Target, YCII-related domain-containing protein from Paraburkholderia: MNLSDSARLLLRQMLQKPLYVVVRVPNDMSRFDELIEDHLKWAIAAEGRGELFASGPFFDERGEPGTSGGMSILRATSIEEVQTILSDDPFIQEKVYTASIRKWLLMEGGITVNLRFADRSYTLE

Starting binder, a nanobody numbered sequentially along the chain shown: EVQLVESGGGLVQAGGSLRLSCVASGITIGNNWMAWYRQPPGNERDWVATINPGATRYADSVKGRFTVSRDNAKNTLYLQMNSLEPEDTATYYCWDDDNEIWGQGTLVTVSS

The two are predicted to dock like this:
């Protein structure tokens, strides 16, 4: 890669956190309704273990979420580890979805958190 | 200077056990995501196990035989290896995923 010195400086200043993007691709949706609750429990548990950075479903062509696959961003130390994390997901176990996995470097973006002491609340922007 | 130093490798007969240690200096491993990898002779490094604050994970080839753990008071990561097989022969490396640092490696040879 032939980067200018100014480009190298910009990249050095950025967050460079390796993560894994997992795209869930519809395969056999016949058991979706049966398995969705257990899938959500898997996701909540993975979040609690620090393995799930972000996740959610895609919208379908009618504007409804939930049945056209989804995306999860995982933290793991290798792609094989990602596969072991996914092997516990009921949607993967029962082939409701298949998984496409790519390593991804988180570099830029952000969220703003506003904290209010008076009511112990927050908002995200 | 920041270092990870593995030890505990050696020659062992099939069916035997070894415990590897990875001592960190210049950093505190604390709640860092730590991993073991191994490199068989003439091959690439393969992931073996990961420990994070909420979980441990293992490659399928070592599940039930290997256990990763840590002792934060000693700033040390461990790999307990039981029921060793000749296919486990490799140089074993410690990896700190938060700091992106490799250890120097410790050789494990499993003879039949």
């Amino acid at each position: 890669m032939n980067l200018s010195d100014s480009a190298r400086l910009l990249l050095r200043q950025m967050l460079q956190k390796p993560l894994y993007v997992v795209v869930r691709v519809p395969n056999d949706m016949s058991r979706f309704d049966e398995l969705i609750e257990d899938h959500l429990k898997w996701a909540i548990a993975a979040e609690g273990r620090g393995e799930l950075f972000a996740s959610g479903p895609f919208f379908d062509e009618r504007g409804e979420p939930g049945t056209s696959g989804g995306m999860s961003i995982l933290r793991a130390t290798s792609i094989e580890e990602v596969q072991t994390i996914l092997s516990d997901d009921p949607f993967i176990q029962e082939k409701v979805y298949t998984a496409s996995i790519r390593k991804w470097l988180l570099m830029e973006g952000g969220i703003t958190v506003n904290l209010r002491f008076a009511d112990r609340s927050y908002t995200l922007e | 200077e920041v270092q990870l130093v593995e030890s505990g490798g050696g020659l062992v007969q099939a069916g035997g056990s070894l415990r590897l240690s990875c001592v960190a200096s210049g950093i505190t491993i604390g709640n860092n995501w730590m991993a073991w990898y191994r490199q068989p002779p003439g091959n690439e490094r393969d992931w073996v196990a990961t420990i994070n604050p909420g979980a441990t994970r293992y490659a399928d080839s070592v599940k039930g035989r290997f256990t990763v753990s840590r002792d934060n008071a000693k700033n040390t990561l461990y790999l307990q290896m039981n029921s060793l097989e000749p296919e486990d022969t490799a140089t074993y490396y410690c990896w700190d995923d938060d700091n992106e640092i490799w250890g120097q490696g410790t050789l494990v040879t499993v003879s039949s």

Nobody has measured binding here: the structures and the effects of every edit are what a structure prediction model computes.

## Tyr58Leu with Asp98Glu

What happens when two binder residues change at once, Tyr58Leu in CDR2 and Asp98Glu in CDR3? Tyr58 only grazes the target's Thr84, while Asp98 forms a salt bridge with the target's Arg75.

The pair is predicted to be neutral, so the baseline stays as it is. Leu58 still only grazes Thr84, and Glu98 keeps no steady contact, even though its charge is unchanged. Elsewhere, binder residues Asn52 and Thr56 gain hydrogen bonds to target Arg49, and Arg57 packs against Glu51. These gains may offset the lost salt bridge, but the mutant cannot separate its two edits.

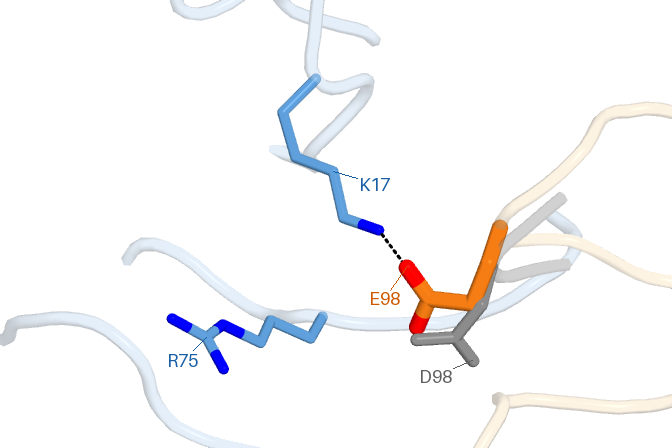
Close-up of Asp98Glu, with the old side chain in gray, the new one in orange and target residues Lys17 and Arg75 in blue. Each close-up shows one of several predicted models, with close polar atoms joined by dashes; the text counts only contacts that most of the models share.

## Ala35Ser

Can a small side chain gain by becoming polar? Ala35, in the binder's CDR1, packs against the target's Thr77, and Ala35Ser adds a hydroxyl there.

The mutant ranks worse than the baseline and is set aside. Ser35 does form a hydrogen bond with Thr77, and Arg57 gains one to the backbone of Thr84. Yet Thr50 no longer packs on Thr77, nor Ala55 on Arg49. The likely reading is that one new polar contact does not repay the packing lost around it.

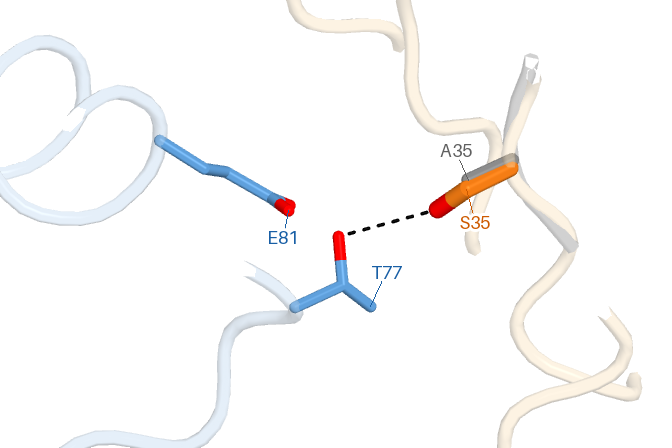
Close-up of Ala35Ser beside target residues Thr77 and Glu81.

## Ala59Lys

What could a long, positively charged side chain do at the edge of CDR2? Ala59 has no steady contact with the target, and the edit is Ala59Lys.

It brings a predicted gain, and Lys59 joins the baseline. The new side chain forms a salt bridge with the target's Glu80, a natural match of opposite charges and the probable source of the benefit. Arg57 also packs on Thr84 and hydrogen-bonds to its backbone. One contact runs the other way: binder Asp46 now sits close to Glu80, acid near acid.

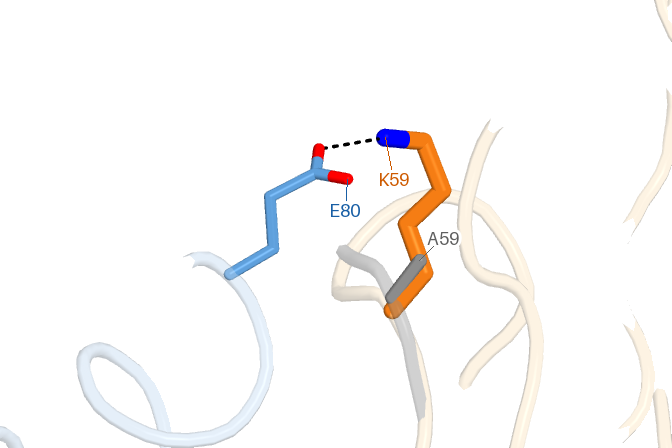
Close-up of Ala59Lys beside target residue Glu80.

## Trp33Glu

Does CDR1 need its large aromatic residue? Trp33 packs across the target's Gly50, Glu51 and Arg75, and Trp33Glu replaces that broad ring system with a smaller, negatively charged side chain.

The mutant ranks far worse, and the baseline keeps Trp33. The model no longer settles on a trustworthy placement, so there are no new contacts to read. Glutamate could in principle attract Arg75, but it gives up the aromatic surface and brings a negative charge near Glu51, which probably explains the large loss.

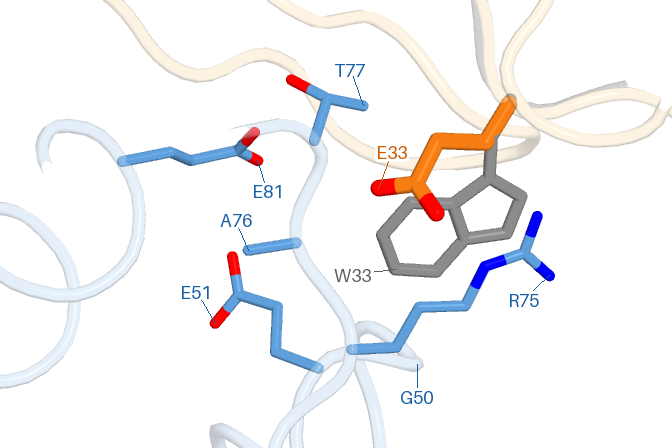
Close-up of Trp33Glu, laid onto the earlier design's pose, with target residues Gly50, Glu51, Arg75, Ala76, Thr77 and Glu81.

## Glu100Asp

How much can one carbon matter at the rim of an interface? Glu100, in CDR3, just brushes the target's Pro18. Glu100Asp keeps the charge and shortens the side chain.

The edit is predicted to be deleterious, and Glu100 stays. Asp100 has no steady contact, perhaps because it is shorter. Further off, Arg57 loses both its packing on Thr84 and its hydrogen bond to that residue's backbone. How a change at position 100 would cause this is not clear from the contacts.

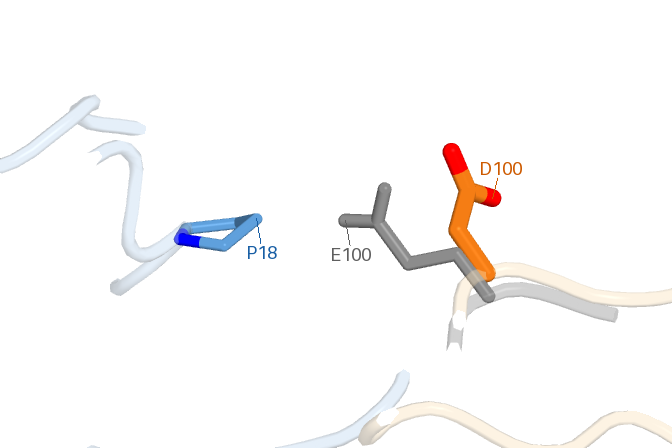
Close-up of Glu100Asp beside target residue Pro18.

## Thr50His

What if a compact CDR2 residue becomes a ring? Thr50 packs on the target's Thr77 and Glu81 and hydrogen-bonds to both. Thr50His puts a larger side chain in the same place.

This mutant is expected to reduce affinity severely, so Thr50 remains in the baseline. No dependable arrangement of the two proteins emerges, and the fate of the old contacts cannot be followed. Histidine can also hydrogen-bond, so its extra size is the likelier problem.

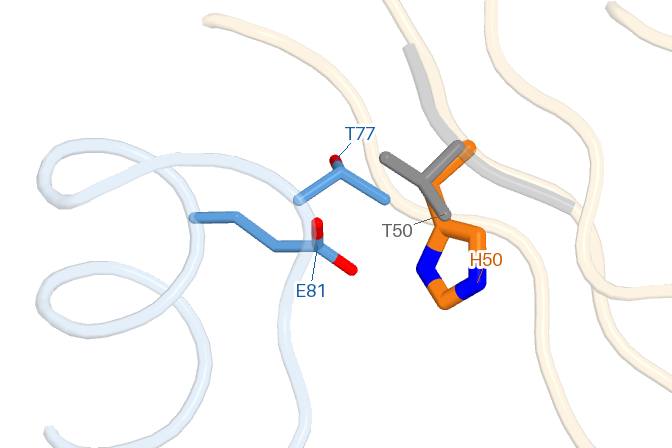
Close-up of Thr50His beside target residues Thr77 and Glu81.

## Gly54Trp

And if the residue with no side chain receives the largest one? Gly54, in CDR2, scarcely meets the target's Arg49. The edit is Gly54Trp.

The mutant ranks better, and Trp54 enters the baseline alongside Lys59. Trp54 packs on Arg49 and Gly50, while Thr56 gains a backbone hydrogen bond to Arg49 and Arg57 packs on Glu51. Arg57 gives up its contacts with Thr84, and Asp46 is no longer close to Glu80. A broad aromatic surface against Arg49 is a plausible source of the gain.

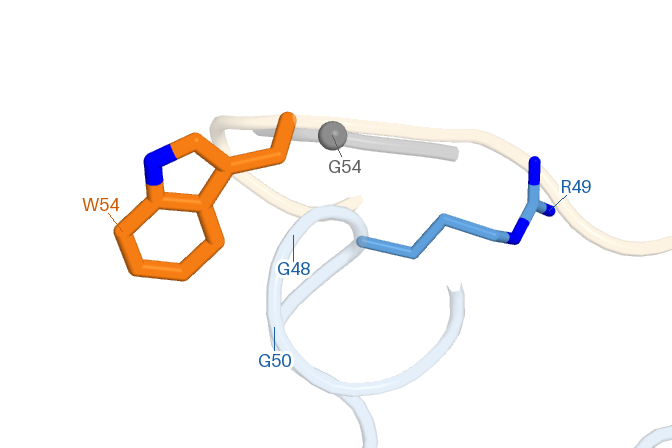
Close-up of Gly54Trp beside target residues Gly48, Arg49 and Gly50.

## Tyr58Phe

Does the hydroxyl of Tyr58 earn its place? This CDR2 residue makes only slight contact with the target's Thr84, and Tyr58Phe removes the hydroxyl while keeping the ring.

The edit makes no predicted difference, and the baseline is unchanged. Phe58 touches Thr84 as lightly as tyrosine did, which suggests that the hydroxyl contributes little to binding.

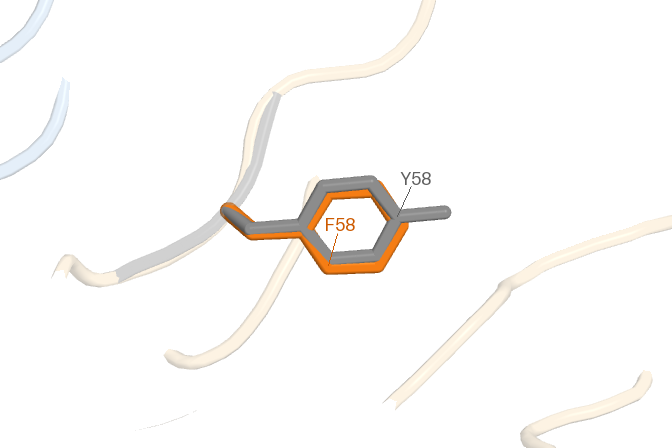
Close-up of Tyr58Phe, with no target residue near enough to be drawn.

## Thr50Lys

Would a positive charge suit position 50, given that Thr50 touches the acidic Glu81 as well as Thr77? Thr50Lys offers exactly that charge, on a much longer side chain.

A large predicted loss follows, and threonine stays. Once more the model finds no pose to rely on. Opposite charge near Glu81 is evidently not enough. Like histidine, lysine is bigger than threonine, so lack of room remains a reasonable inference.

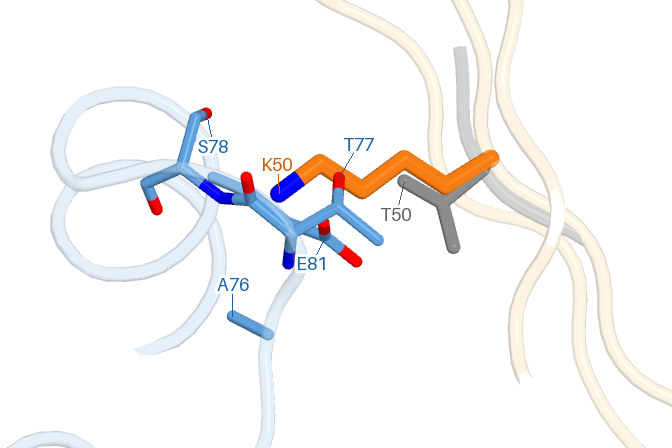
Close-up of Thr50Lys, laid onto the earlier design's pose, with target residues Ala76, Thr77, Ser78 and Glu81.

## Arg57Val with Asp97Asn

What if two charged residues become neutral together? In CDR2, Arg57 forms salt bridges with the target's Glu51 and Asp88 and packs on Glu51, Glu81 and Ile85, though it also lies near the like-charged Arg49. In CDR3, Asp97 bridges to Arg75 and packs on Thr77. The edits are Arg57Val and Asp97Asn.

Together they rank far worse, and neither is kept. The predicted interface loses its definition. Removing charges that pair with the target probably hurts, but this mutant cannot say which edit matters more.

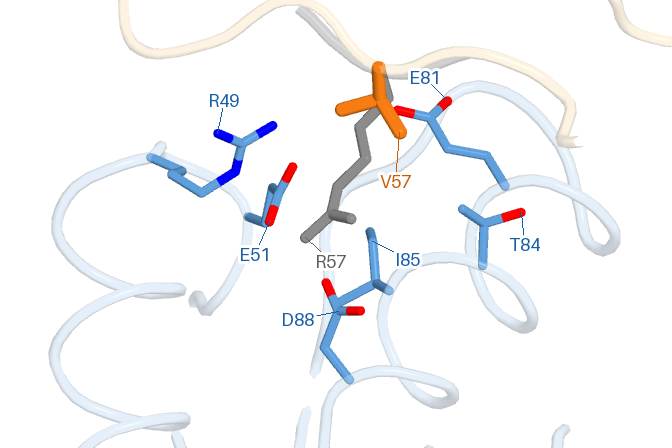
Close-up of Arg57Val, laid onto the earlier design's pose, with target residues Arg49, Glu51, Glu81, Thr84, Ile85 and Asp88.

## Ala55Phe

If an aromatic side chain helps at position 54, does one help next door? Ala55 packs on the target's Arg49, and Ala55Phe puts a ring in its place.

No: the mutant is predicted to be strongly deleterious, and Ala55 stays. With no reliable pose, the ring's contacts cannot be described. A bulky, greasy ring may simply fit poorly here.

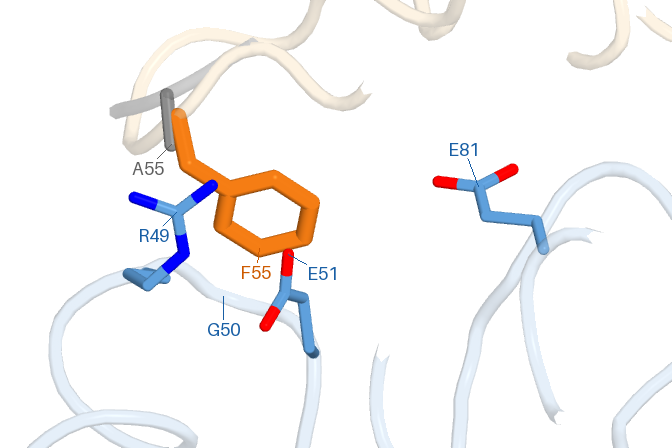
Close-up of Ala55Phe, laid onto the earlier design's pose, with target residues Arg49, Gly50, Glu51 and Glu81.

## Arg57Asn

Can a polar but uncharged residue stand in for Arg57, with its salt bridges to the target's Glu51 and Asp88? Arg57Asn changes that position alone.

Affinity is expected to fall sharply, and the baseline keeps its arginine. The binding pose again becomes uncertain. Asparagine is shorter and carries no charge to pair with these acids, the likely reason for the loss. This single edit shows that position 57 is sensitive by itself.

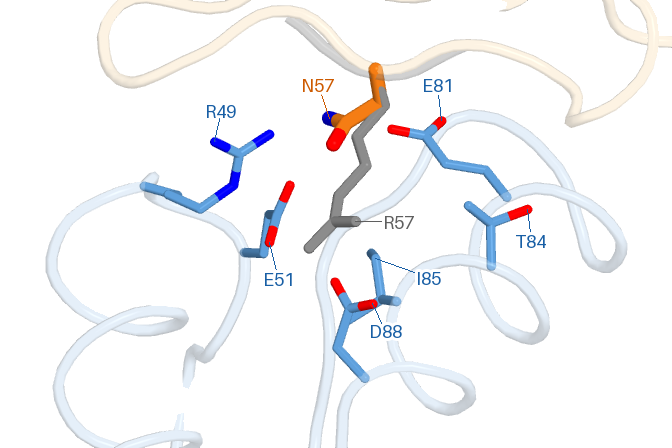
Close-up of Arg57Asn, laid onto the earlier design's pose, with target residues Arg49, Glu51, Glu81, Thr84, Ile85 and Asp88.

## Ala55Tyr

Does a ring at position 55 fare differently if it carries a hydroxyl? Ala55 still packs on the target's Arg49, and the edit is Ala55Tyr.

The mutant ranks far below the baseline and is dropped. It too lacks a credible pose. Since phenylalanine and tyrosine share the large ring, that ring is the likelier trouble, and a hydroxyl does not rescue it.

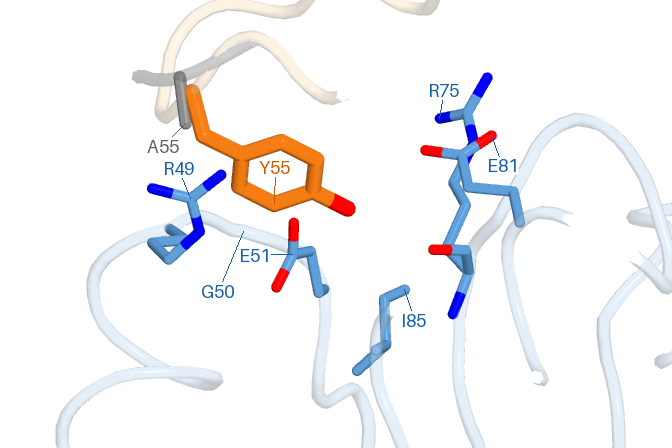
Close-up of Ala55Tyr, laid onto the earlier design's pose, with target residues Arg49, Gly50, Glu51, Arg75, Glu81 and Ile85.

## Trp95Tyr

Is every tryptophan in the binder equally important? Trp95, in CDR3, has only marginal contact with the target's Thr77. Trp95Tyr exchanges it for a smaller aromatic residue.

The predicted effect is neutral, and Trp95 stays in the baseline. Tyr95 meets Thr77 just as faintly, so there is little contact here for the edit to disturb.

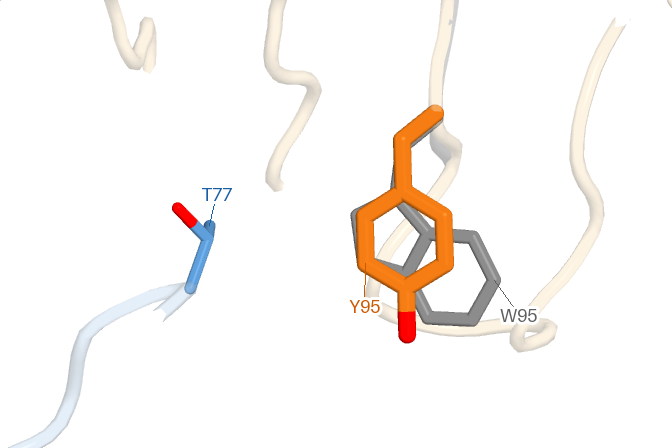
Close-up of Trp95Tyr beside target residue Thr77.

## Trp54His with Ala55Arg

What if position 54 gets a smaller ring while position 55 gains a long, charged side chain? Trp54 packs on the target's Arg49 and Gly50, and Ala55 packs on Arg49. The edits are Trp54His and Ala55Arg.

The pair is predicted to be beneficial, and both edits enter the baseline. His54 keeps the packing on Arg49 but not on Gly50. Arg55 packs on Arg49 and Glu51 and forms salt bridges with Glu51 and Glu81. Those charge pairs are a plausible cause of the gain, though the edits are not tested apart.

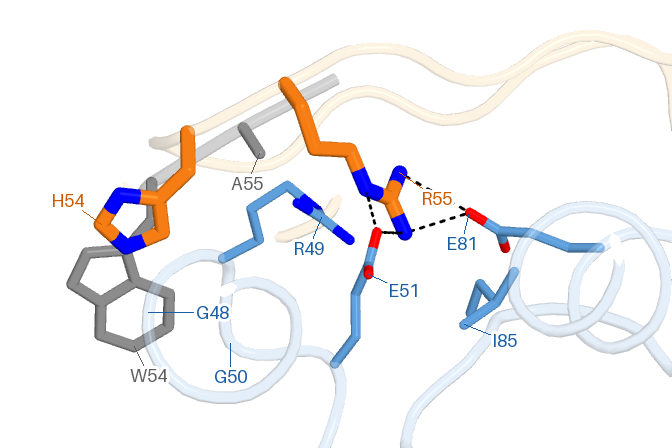
Close-up of Trp54His and Ala55Arg beside target residues Gly48, Arg49, Gly50, Glu51, Glu81 and Ile85.

## Arg55Ser with Arg57Ser

Can the binder do without both arginines? Arg55 bridges to the target's Glu51 and Glu81, and Arg57 to Glu51 and Asp88. Arg55Ser and Arg57Ser replace them with short, uncharged side chains.

A large predicted loss results, and both arginines stay. No confident interface remains to inspect. Losing two positive charges that face acidic residues is the probable reason, but the split between the two edits is unknown.

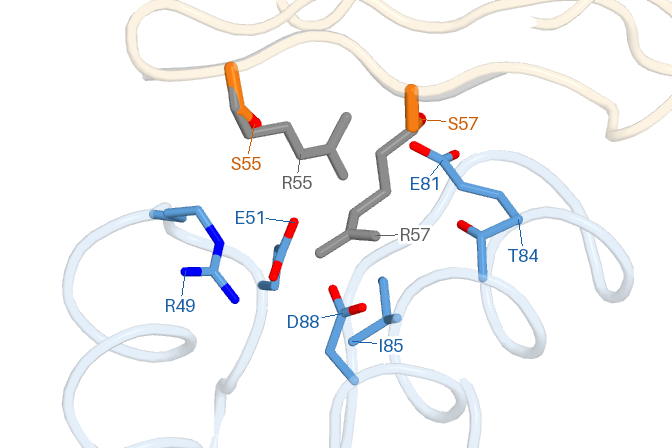
Close-up of Arg55Ser and Arg57Ser, laid onto the earlier design's pose, with target residues Arg49, Glu51, Glu81, Thr84, Ile85 and Asp88.

## What this target wants

The best-ranked design carries His54, Arg55 and Lys59, and is predicted to be far better than the starting nanobody: EVQLVESGGGLVQAGGSLRLSCVASGITIGNNWMAWYRQPPGNERDWVATINPHRTRYKDSVKGRFTVSRDNAKNTLYLQMNSLEPEDTATYYCWDDDNEIWGQGTLVTVSS

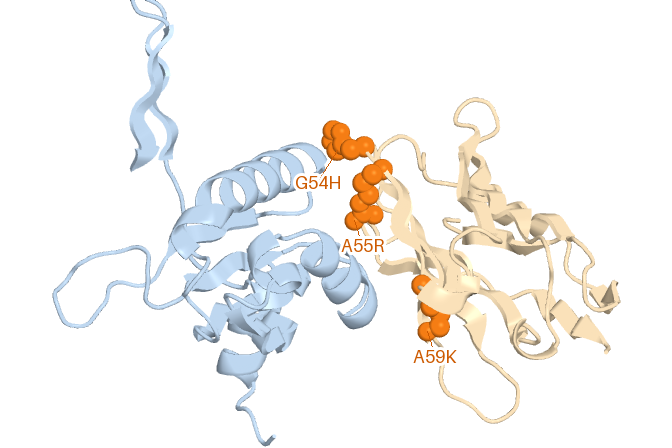
The whole final complex, with the target in pale blue, the binder in pale orange and the side chains that differ from the start as orange spheres.

So what do the predictions favor? Above all, positive charge in CDR2 facing the target's acidic residues. Arg57 pairs with Glu51 and Asp88, and every replacement tried there ranks far worse, although only asparagine is tested alone. Lys59 pairs with Glu80. Arg55 pairs with Glu51 and Glu81, but its gain arrives together with His54. At position 55, large aromatic rings are best avoided.

Position 54 favors a ring that packs on Arg49: tryptophan helps by itself, and histidine works alongside Arg55. In CDR1, Trp33 supplies a broad aromatic surface that glutamate cannot replace, and position 35 favors small, nonpolar alanine over serine. Thr50 should stay compact, since both larger residues tried there fare badly.

In CDR3, Asp97 and Asp98 reach Arg75, but neither is tested alone, so their importance remains open. Glu100 is better left at full length. Positions 58 and 95 touch the target only lightly and tolerate the closely related aromatics tried, which leaves them freer to change.